# Mutating an antibody Fv against prophage pi2 protein 40

The target is prophage pi2 protein 40 (residues unprefixed): MEKTIIIDGKQVRLKGTAATVKKYKAQFRRDLFADMFGLGIISPITPQDGSQPTIDLANADLSKVDFEVIYDLVWLYAKTANPEIADPITWLDGFDEFPISEIIPEIMDLIQSTMGAKKK

The starting Fv (heavy chain H:, light chain L:, each numbered sequentially): VH: QVQLVQSGAEVKKPGASVKVSCKASGYTLTSSWTNWVRQAPRQGLEWMGMIYPKYGMRRYAQKFKDRVTMTRDTSTSTVYMELSSLRSEDTAVYYCARRNKKQSPSLGLMYWGQGTLVTVSS VL: DIVMTQTPLSLSVTPGQPASISCRSSESSVSRRGNTYFYWYLHKPGQPPQLLIYLVSNRASGVPDRFSGSGSGTDFTLKISRVEAEDVGVYYCMQSLFFTVTFGGGTKVEIK

Predicted complex (target, then binder):
């Protein structure tokens, strides 16, 4: 799945593949599934009807949420789409603003594809 | 230019519900949070919550989460705020507001609707 | 929940004199990239709220330079170097942090 979003007025190409979870572990030495569920805003269990894991902002206690995984995941999507971008910290330093609350809605379909069984 | 146009004033009885609309003219309604803010007489501004129309993602202020529902109709560029179980303390001017996504989301709530007076009286 | 406390609750100011409004937040709104999502709004009678200051100290477009914002951490100040008749209204601090928006209680500014 591939899309382009706007971050800090810049167009950013994002791509998710079947390899995204493995790439995340290789790059960050963390489990993407555990990190996303550690946010407390993603359902930890896929319902039996085969529906996708979802972001539940309405009920989350956001005062305790660490959104670090989102910075890393967006970079990974961007690196997958464009292998020429820099390492995570250097790439993020190229942005004056990286507004998590505006980015998460725009990548929800990528996250759902990465965390779920089905792709678009 | 982004403009937000709200539905007209309403008078409601206690226990009823009210549904206020906010229609955007412009190309970015679906790709930005639309916020709802109210001001009761002699009180300050109160954030009620927000909706991201493209995906229907919602975030409600804790005070209102049990009584507020935010919805959208992307085909008409309209968002809605519904407040149920109304009481006299809900008498207020209700505003929709959004950020300027074309420049910077860090500019805060830059575009505001004209406001909708909701009066709750017996 | 974040609590935003403004002081004073009201000011009565002689035209041409300075005014200062303080806002204290129960929690910081600093992002990992160092931005502080702290804002000042003016709500004039009969109008929607108007953005004055964004990111602590930046004036919004069209805002006169007699308005200035400052602060860090949890303590913030709006200053009006010379209050004019058009500055009458209620001033609100606002903090935005990860899907939540919080307004202060407001400071009413009047002309003596």
């Amino acid at each position: 799945m591939e899309k382009t979003i706007i971050i800090d007025g810049k167009q950013v190409r994002l791509k998710g593949t079947a390899a995204t979870v493995k790439k995340y572990k290789a790059q960050f030495r963390r489990d993407l599934f555990a990190d996303m569920f550690g946010l407390g805003i993603i359902s930890p269990i896929t319902p039996q009807d085969g529906s996708q894991p979802t972001i539940d902002l309405a009920n989350a206690d956001l005062s305790k949420v660490d959104f670090e995984v989102i910075y890393d995941l967006v970079w990974l999507y961007a690196k997958t789409a464009n292998p020429e971008i820099a390492d995570p910290i250097t790439w993020l330093d190229g942005f004056d603003e990286f507004p998590i609350s505006e980015i998460i809605p725009e990548i929800m379909d990528l996250i759902q594809s990465t965390m779920g069984a089905k792709k678009k | 230019q982004v403009q937000l146009v709200q539905s007209g004033a309403e008078v409601k009885k206690p226990g009823a519900s009210v549904k206020v609309s906010c229609k955007a003219s412009g190309y970015t309604l679906t790709s930005s949070w639309t916020n709802w803010v109210r001001q009761a007489p002699r009180q300050g501004l109160e954030w009620m919550g927000m909706i991201y129309p493209k995906y229907g993602m919602r975030r409600y202020a804790q005070k209102f989460k049990d009584r507020v529902t935010m919805t959208r109709d992307t085909s008409t560029s309209t968002v809605y705020m519904e407040l149920s179980s109304l009481r006299s303390e809900d008498t207020a001017v209700y505003y929709c507001a959004r950020r300027n996504k074309k420049q910077s989301p860090s500019l805060g709530l830059m575009y505001w609707g004209q406001g909708t007076l909701v009066t709750v009286s017996s | 929940d974040i609590v935003m406390t403004q002081t004073p609750l009201s000011l009565s100011v002689t035209p041409g004199q300075p005014a200062s409004i303080s806002c204290r937040s129960s929690e910081s709104s600093v992002s990992r990239r160092g931005n502080t999502y702290f804002y000042w709004y003016l709500h004039k009678p009969g109008q929607p709220p108007q953005l004055l200051i964004y990111l602590v100290s930046n004036r919004a477009s069209g805002v006169p330079d007699r308005f200035s914002g400052s602060g860090s951490g949890t303590d913030f100040t709006l200053k009006i170097s010379r209050v004019e008749a058009e500055d009458v209204g209620v001033y609100y601090c606002m903090q935005s942090l990860f899907f939540t928006v919080t307004f202060g209680g407001g400071t009413k500014v009047e002309i003596k």

Every structure and binding outcome here is predicted, not measured.

## The heavy-chain loops and CDR-L3

Trial 1 builds H:Y52N with H:R58M from the starting Fv, the initial parent sequence. It is predicted to be by far the weaker binder. In the parent, H:Y52 lies against P105 and E106 and hydrogen-bonds to E106, while H:R58 only grazes L57 and A58. The variant cannot be placed reliably, so its contacts are unknown, but losing the tyrosine ring looks the likelier cause.

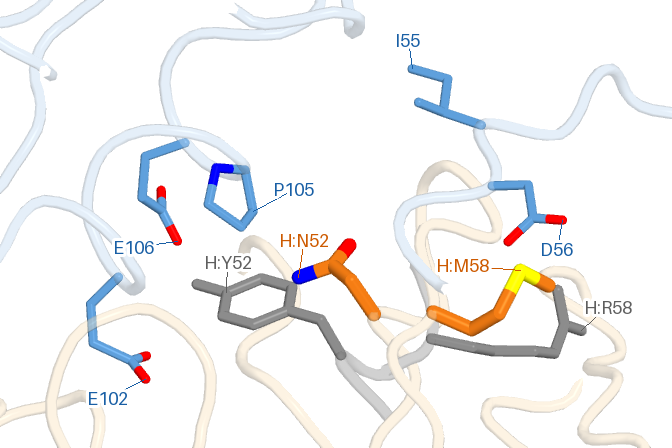
H:Y52N and H:R58M with I55, D56, E102, P105 and E106, showing old side chains in gray, new ones in orange and target residues in blue. These views use one predicted model apiece and draw its polar contacts as dashes; the text goes by what most predictions agree on, which may be fewer bonds.

Trial 2 sets H:M57L and L:F98E against the parent sequence, and the pair is predicted to roughly match it. The leucine keeps P105 and M108 but loses I55 and L57. The glutamate gives up the ring's contact with F67, packs against P99 and I100, and hydrogen-bonds to S101 and the backbone of I100 and S101. A loss and a gain may be cancelling, and the parent stays unchanged.

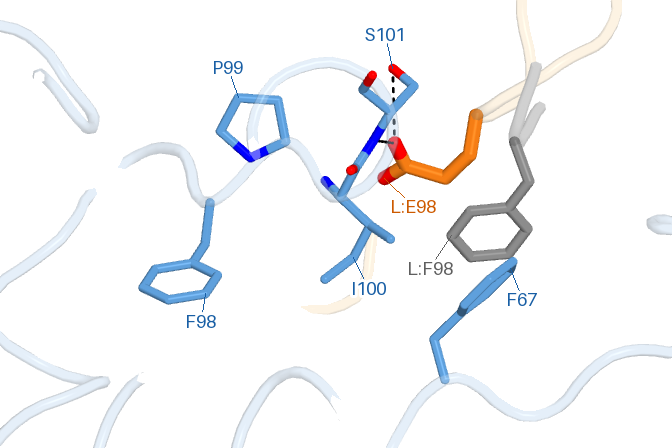
L:F98E beside target residues F67, F98, P99, I100 and S101.

In trial 3, H:S31R with L:F99S leaves the modelled grip far looser than before. H:S31 hardly reaches E106, whereas L:F99 sits among L57, L62, F67, S101 and I104. No dependable pose emerges, but a small polar serine would probably leave that mostly hydrophobic patch unfilled.

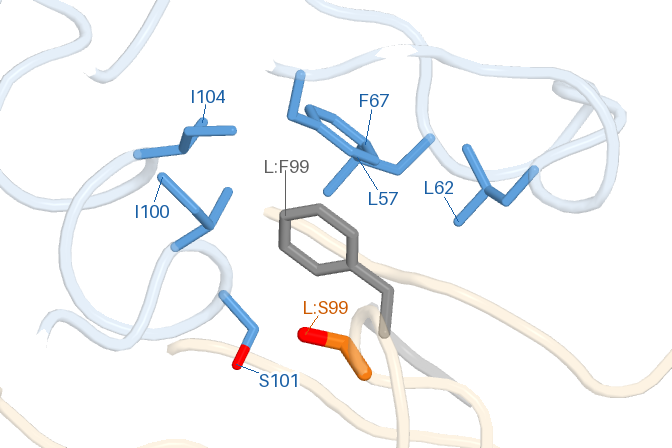
L:F99S laid onto the parent's pose, among L57, L62, F67, I100, S101 and I104.

## The light chain along target residues 92 to 101

Trial 4 makes L:R33K and L:F98E in the parent sequence, and the variant is the stronger predicted binder. The lysine keeps the arginine's hydrogen bonds to the backbone of L92 and F95, adds a salt bridge to D93, and rests against D96 and E97. L:E98 again bonds to the backbone of I100 and S101, at the start of a helix, where exposed amides tend to welcome a carboxylate. Neither mutation is tested alone, so the credit cannot be divided. Both are carried into the new parent sequence.

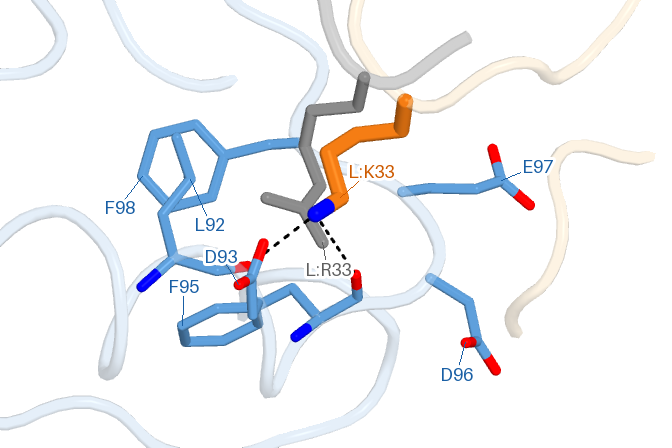
L:R33K beside L92, D93, F95, D96 and E97.

Trial 5, H:W33Y with L:E98R, is computed to underperform the parent sequence by a wide margin. H:W33 normally covers L57 and P105 and bonds to the S101 backbone, a geometry tyrosine may not reproduce. Arginine, for its part, cannot accept backbone hydrogen bonds as L:E98 does. With no trustworthy pose, either explanation remains possible.

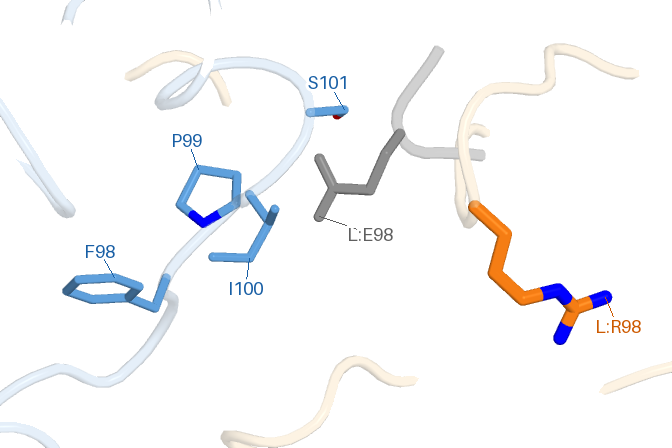
L:E98R beside target residues F98, P99, I100 and S101.

## Around target residues 57 to 62

With H:W33H and H:R59V in trial 6, the predicted hold on the target is much looser. The histidine touches S101 and bonds to E102, but loses the tryptophan's packing on L57 and P105. The valine still meets L57, but gives up L62 and the arginine's hydrogen bonds to the backbone of L57 and A60. Both replacements seem too small for their sites.

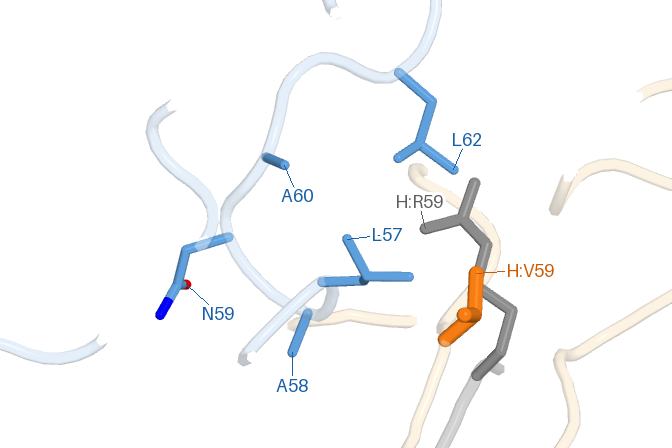
H:R59V beside L57, A58, N59, A60 and L62.

Trial 7 derives H:R59F with L:N35D from the parent sequence, giving a weaker predicted binder. Phenylalanine preserves the packing on L57 and L62 but cannot hydrogen-bond to the loop's backbone. The aspartate loses the asparagine's bond to the D96 backbone and puts a negative charge near E97. Lost bonds and repulsion could both contribute.

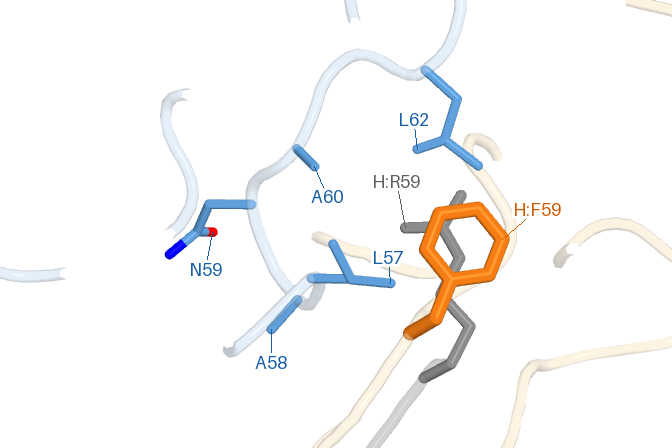
H:R59F with L57, A58, N59, A60 and L62.

In trial 8, H:K101D with L:F99I is expected to fall far short of the parent sequence. H:K101 only skims E102 and E106 in this parent, but an aspartate there would face like charges. Isoleucine is hydrophobic, yet may not span the patch around L57, L62 and F67 as the ring does. Both readings are tentative, since the variant has no reliable placement.

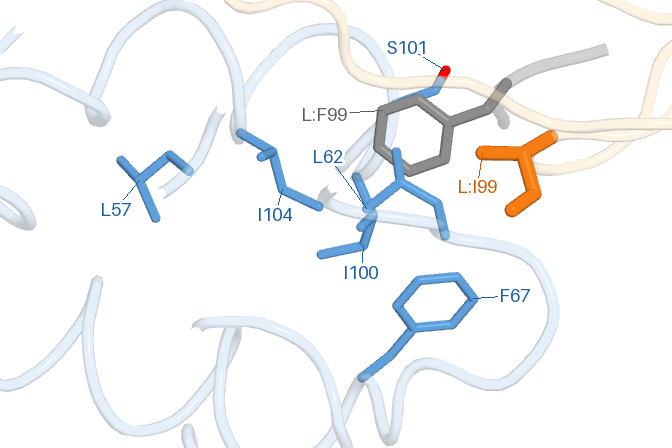
L:F99I among L57, L62, F67, I100, S101 and I104.

Trial 9 introduces H:R58I and H:K102F, and the modelled grip is tighter than before. H:I58 makes the same backbone-to-backbone hydrogen bond with A58 as the arginine, so its contacts explain no gain. H:K102 has no steady partner, whereas H:F102 packs against I6 on a target strand. That hydrophobic contact is a plausible cause, though it is not isolated. Both mutations join the parent sequence.

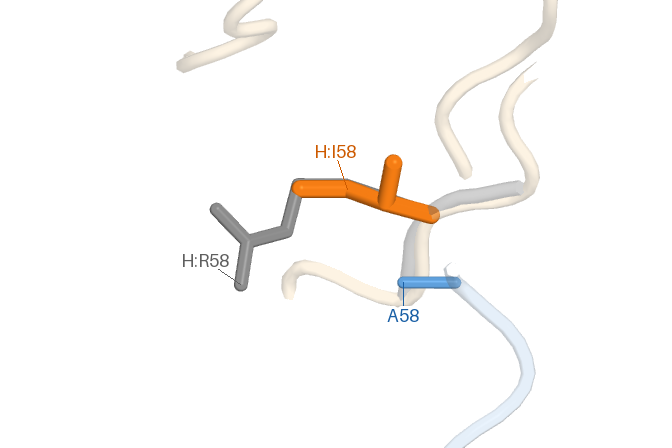
H:R58I next to A58.

Trial 10 builds H:M57L and the reversion H:I58R from the updated parent sequence. The result is predicted to bind far more weakly. Leucine holds I55 and P105 but loses I104 and M108, perhaps because it lacks methionine's flexible reach. H:R58 retains the bond to A58, although H:Y60 loses its own and H:F102 comes away from I6. The effect may therefore extend beyond the mutated positions.

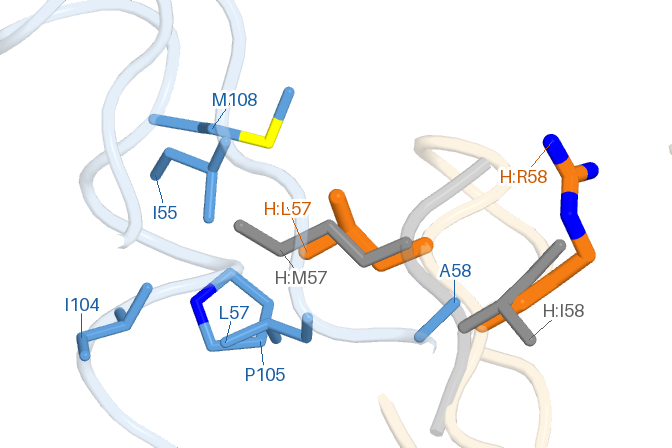
H:M57L and H:I58R with I55, L57, A58, I104, P105 and M108.

## CDR-L1 and the target helices

Trial 11 pairs L:N35H with L:E98Y and is predicted to underperform the parent sequence. The histidine keeps the D96 backbone bond and adds contacts with D96 and E97. The tyrosine reaches F67, much like the original phenylalanine, but lacks the glutamate's side-chain bonds to I100 and S101. Their loss seems the likelier cost.

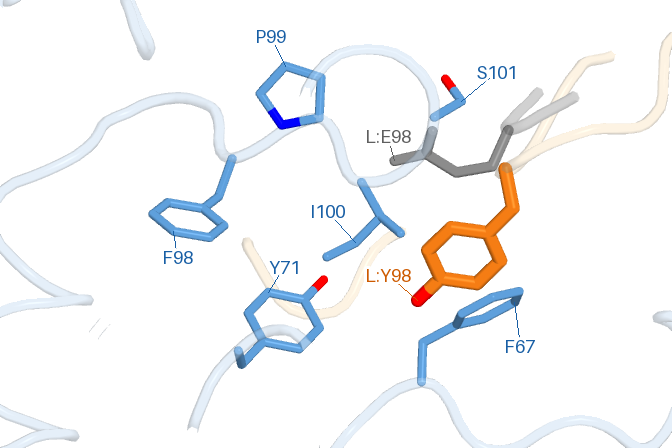
L:E98Y beside target residues F67, Y71, F98, P99, I100 and S101.

In trial 12, H:Y55H with L:R32I loosens the predicted grip. The histidine trades packing on P105 for a bond to its backbone and a contact with M108. The isoleucine still lies against Y71 but cannot form the arginine's salt bridge with E68, so packing alone may not be enough there.

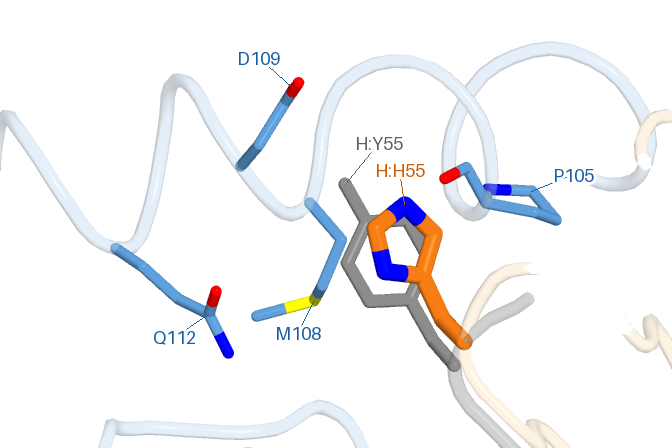
H:Y55H beside P105, M108, D109 and Q112.

Trial 13 puts H:K101H and L:F99T into the parent sequence, making a much weaker predicted binder. In this parent, H:K101 forms a salt bridge with E106, which a mostly neutral histidine would struggle to keep. Threonine removes the L:F99 ring, and as in the serine and isoleucine variants, no convincing pose is found. That pattern points to the ring, though each case includes a second mutation.

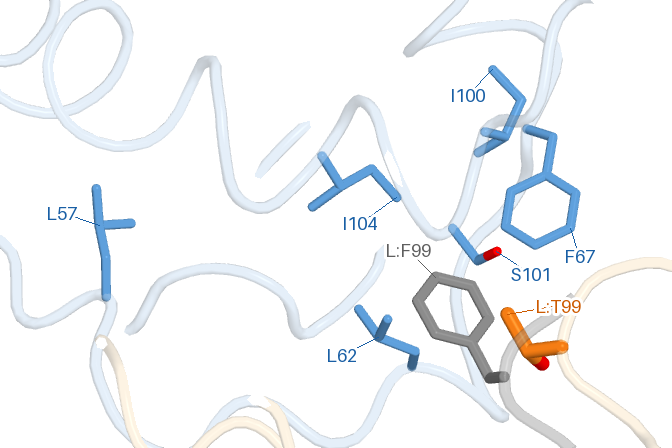
L:F99T among L57, L62, F67, I100, S101 and I104.

## CDR-H2 and CDR-L1

Trial 14, H:Y52K with H:P105H, stands far below the parent sequence in predicted binding. H:P105 only brushes E97, while H:Y52 packs on the target's P105 and bonds to E106. Lysine might seem a good partner for E106, but the variant settles into no clear pose. As in trial 1, the missing ring is a suspect, although replacing proline could also reshape CDR-H3.

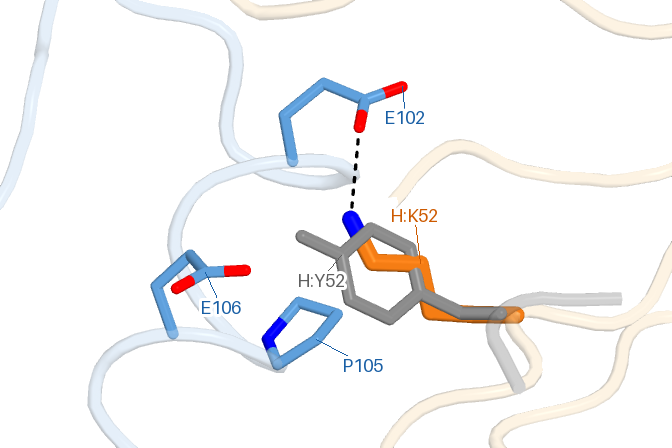
H:Y52K beside target residues E102, P105 and E106.

With H:T34I and H:M57L in trial 15, the computed hold is looser than before. Neither H:T34 nor H:I34 steadily touches the target. The leucine loses I104, and nearby H:Y52 loses its E106 bond and H:Y55 its packing on P105. Either mutation could be shifting CDR-H2.

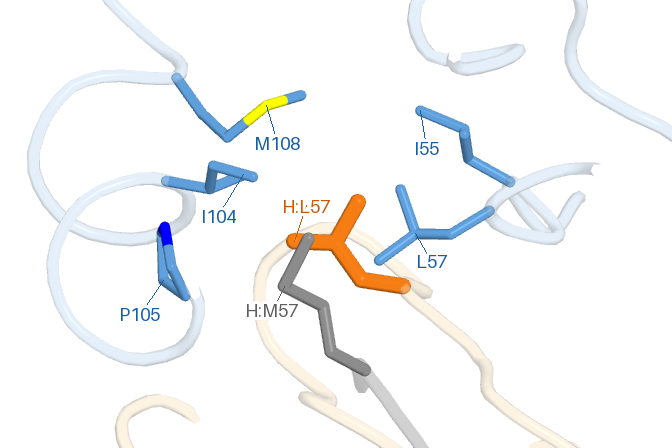
H:M57L among I55, L57, I104, P105 and M108.

Trial 16 builds H:Y55L with L:N35T from the parent sequence, and it is modelled as the weaker binder. Leucine keeps P105 and adds M108, while H:M57 shifts from M108 to L57. Threonine loses the D96 backbone bond and scarcely reaches the loop, and L:Y37 stops packing on E97. The light-chain losses offer the simpler explanation.

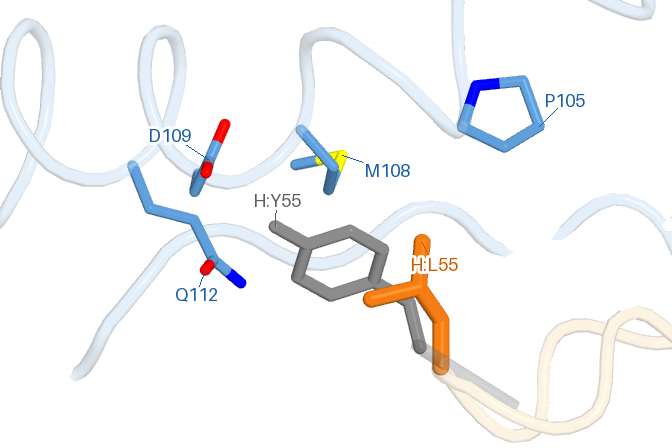
H:Y55L beside P105, M108, D109 and Q112.

Trial 17 combines H:Y55M with L:K33W and is predicted to trail the parent sequence. The methionine contacts M108 in place of P105, and nearby heavy-chain backbone bonds move from A58 to I55. Tryptophan spreads over target residues Y71, L92, D96, E97 and F98, but forfeits the D93 salt bridge and the L92 backbone bond. Broader packing apparently does not make up for these changes.

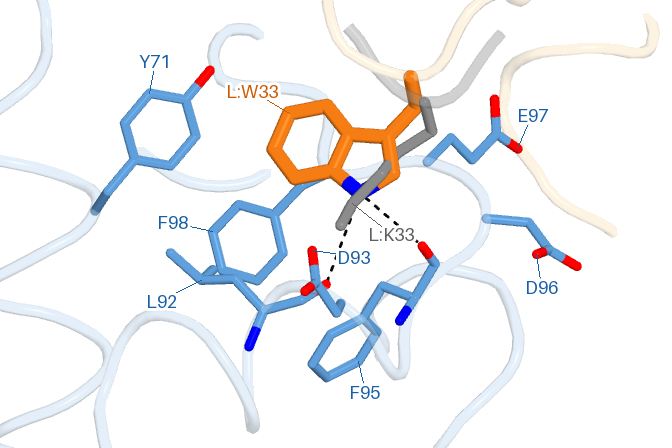
L:K33W with target residues Y71, L92, D93, F95, D96, E97 and F98.

## The interface as a whole

The best design comes from trial 9 and carries H:R58I, H:K102F, L:R33K and L:F98E. It is predicted to bind far better than the starting Fv, with moderate confidence in the modelled interface.

Its sequence is: VH: QVQLVQSGAEVKKPGASVKVSCKASGYTLTSSWTNWVRQAPRQGLEWMGMIYPKYGMIRYAQKFKDRVTMTRDTSTSTVYMELSSLRSEDTAVYYCARRNKFQSPSLGLMYWGQGTLVTVSS VL: DIVMTQTPLSLSVTPGQPASISCRSSESSVSRKGNTYFYWYLHKPGQPPQLLIYLVSNRASGVPDRFSGSGSGTDFTLKISRVEAEDVGVYYCMQSLEFTVTFGGGTKVEIK

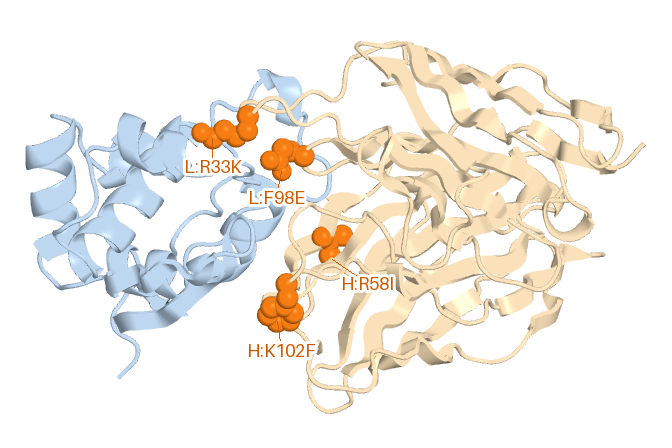
The final complex, with the target in pale blue, the binder in pale orange and side chains that differ from the start as orange spheres.

Because mutations come in pairs, preferences at single positions are inferences. On the target's hydrophobic surface, the predictions favor large side chains: L:F99 against L57, L62 and F67, the aromatic H:W33, H:Y52 and H:Y55 around P105, and a flexible H:M57 between I55 and the helix. They also favor H:F102 reaching I6, together with H:I58.

Around that surface, they favor side chains that bond to exposed backbone: L:E98 at I100 and S101, H:R59 at L57 and A60, and L:N35 at D96. Positive charges suit the acidic residues, with L:R32 facing E68, L:K33 facing D93 and H:K101 facing E106.

The predictions argue against shrinking the central aromatics, putting leucine in place of H:M57, placing acids near E97 or E106, and trading a salt bridge or backbone hydrogen bond for packing alone.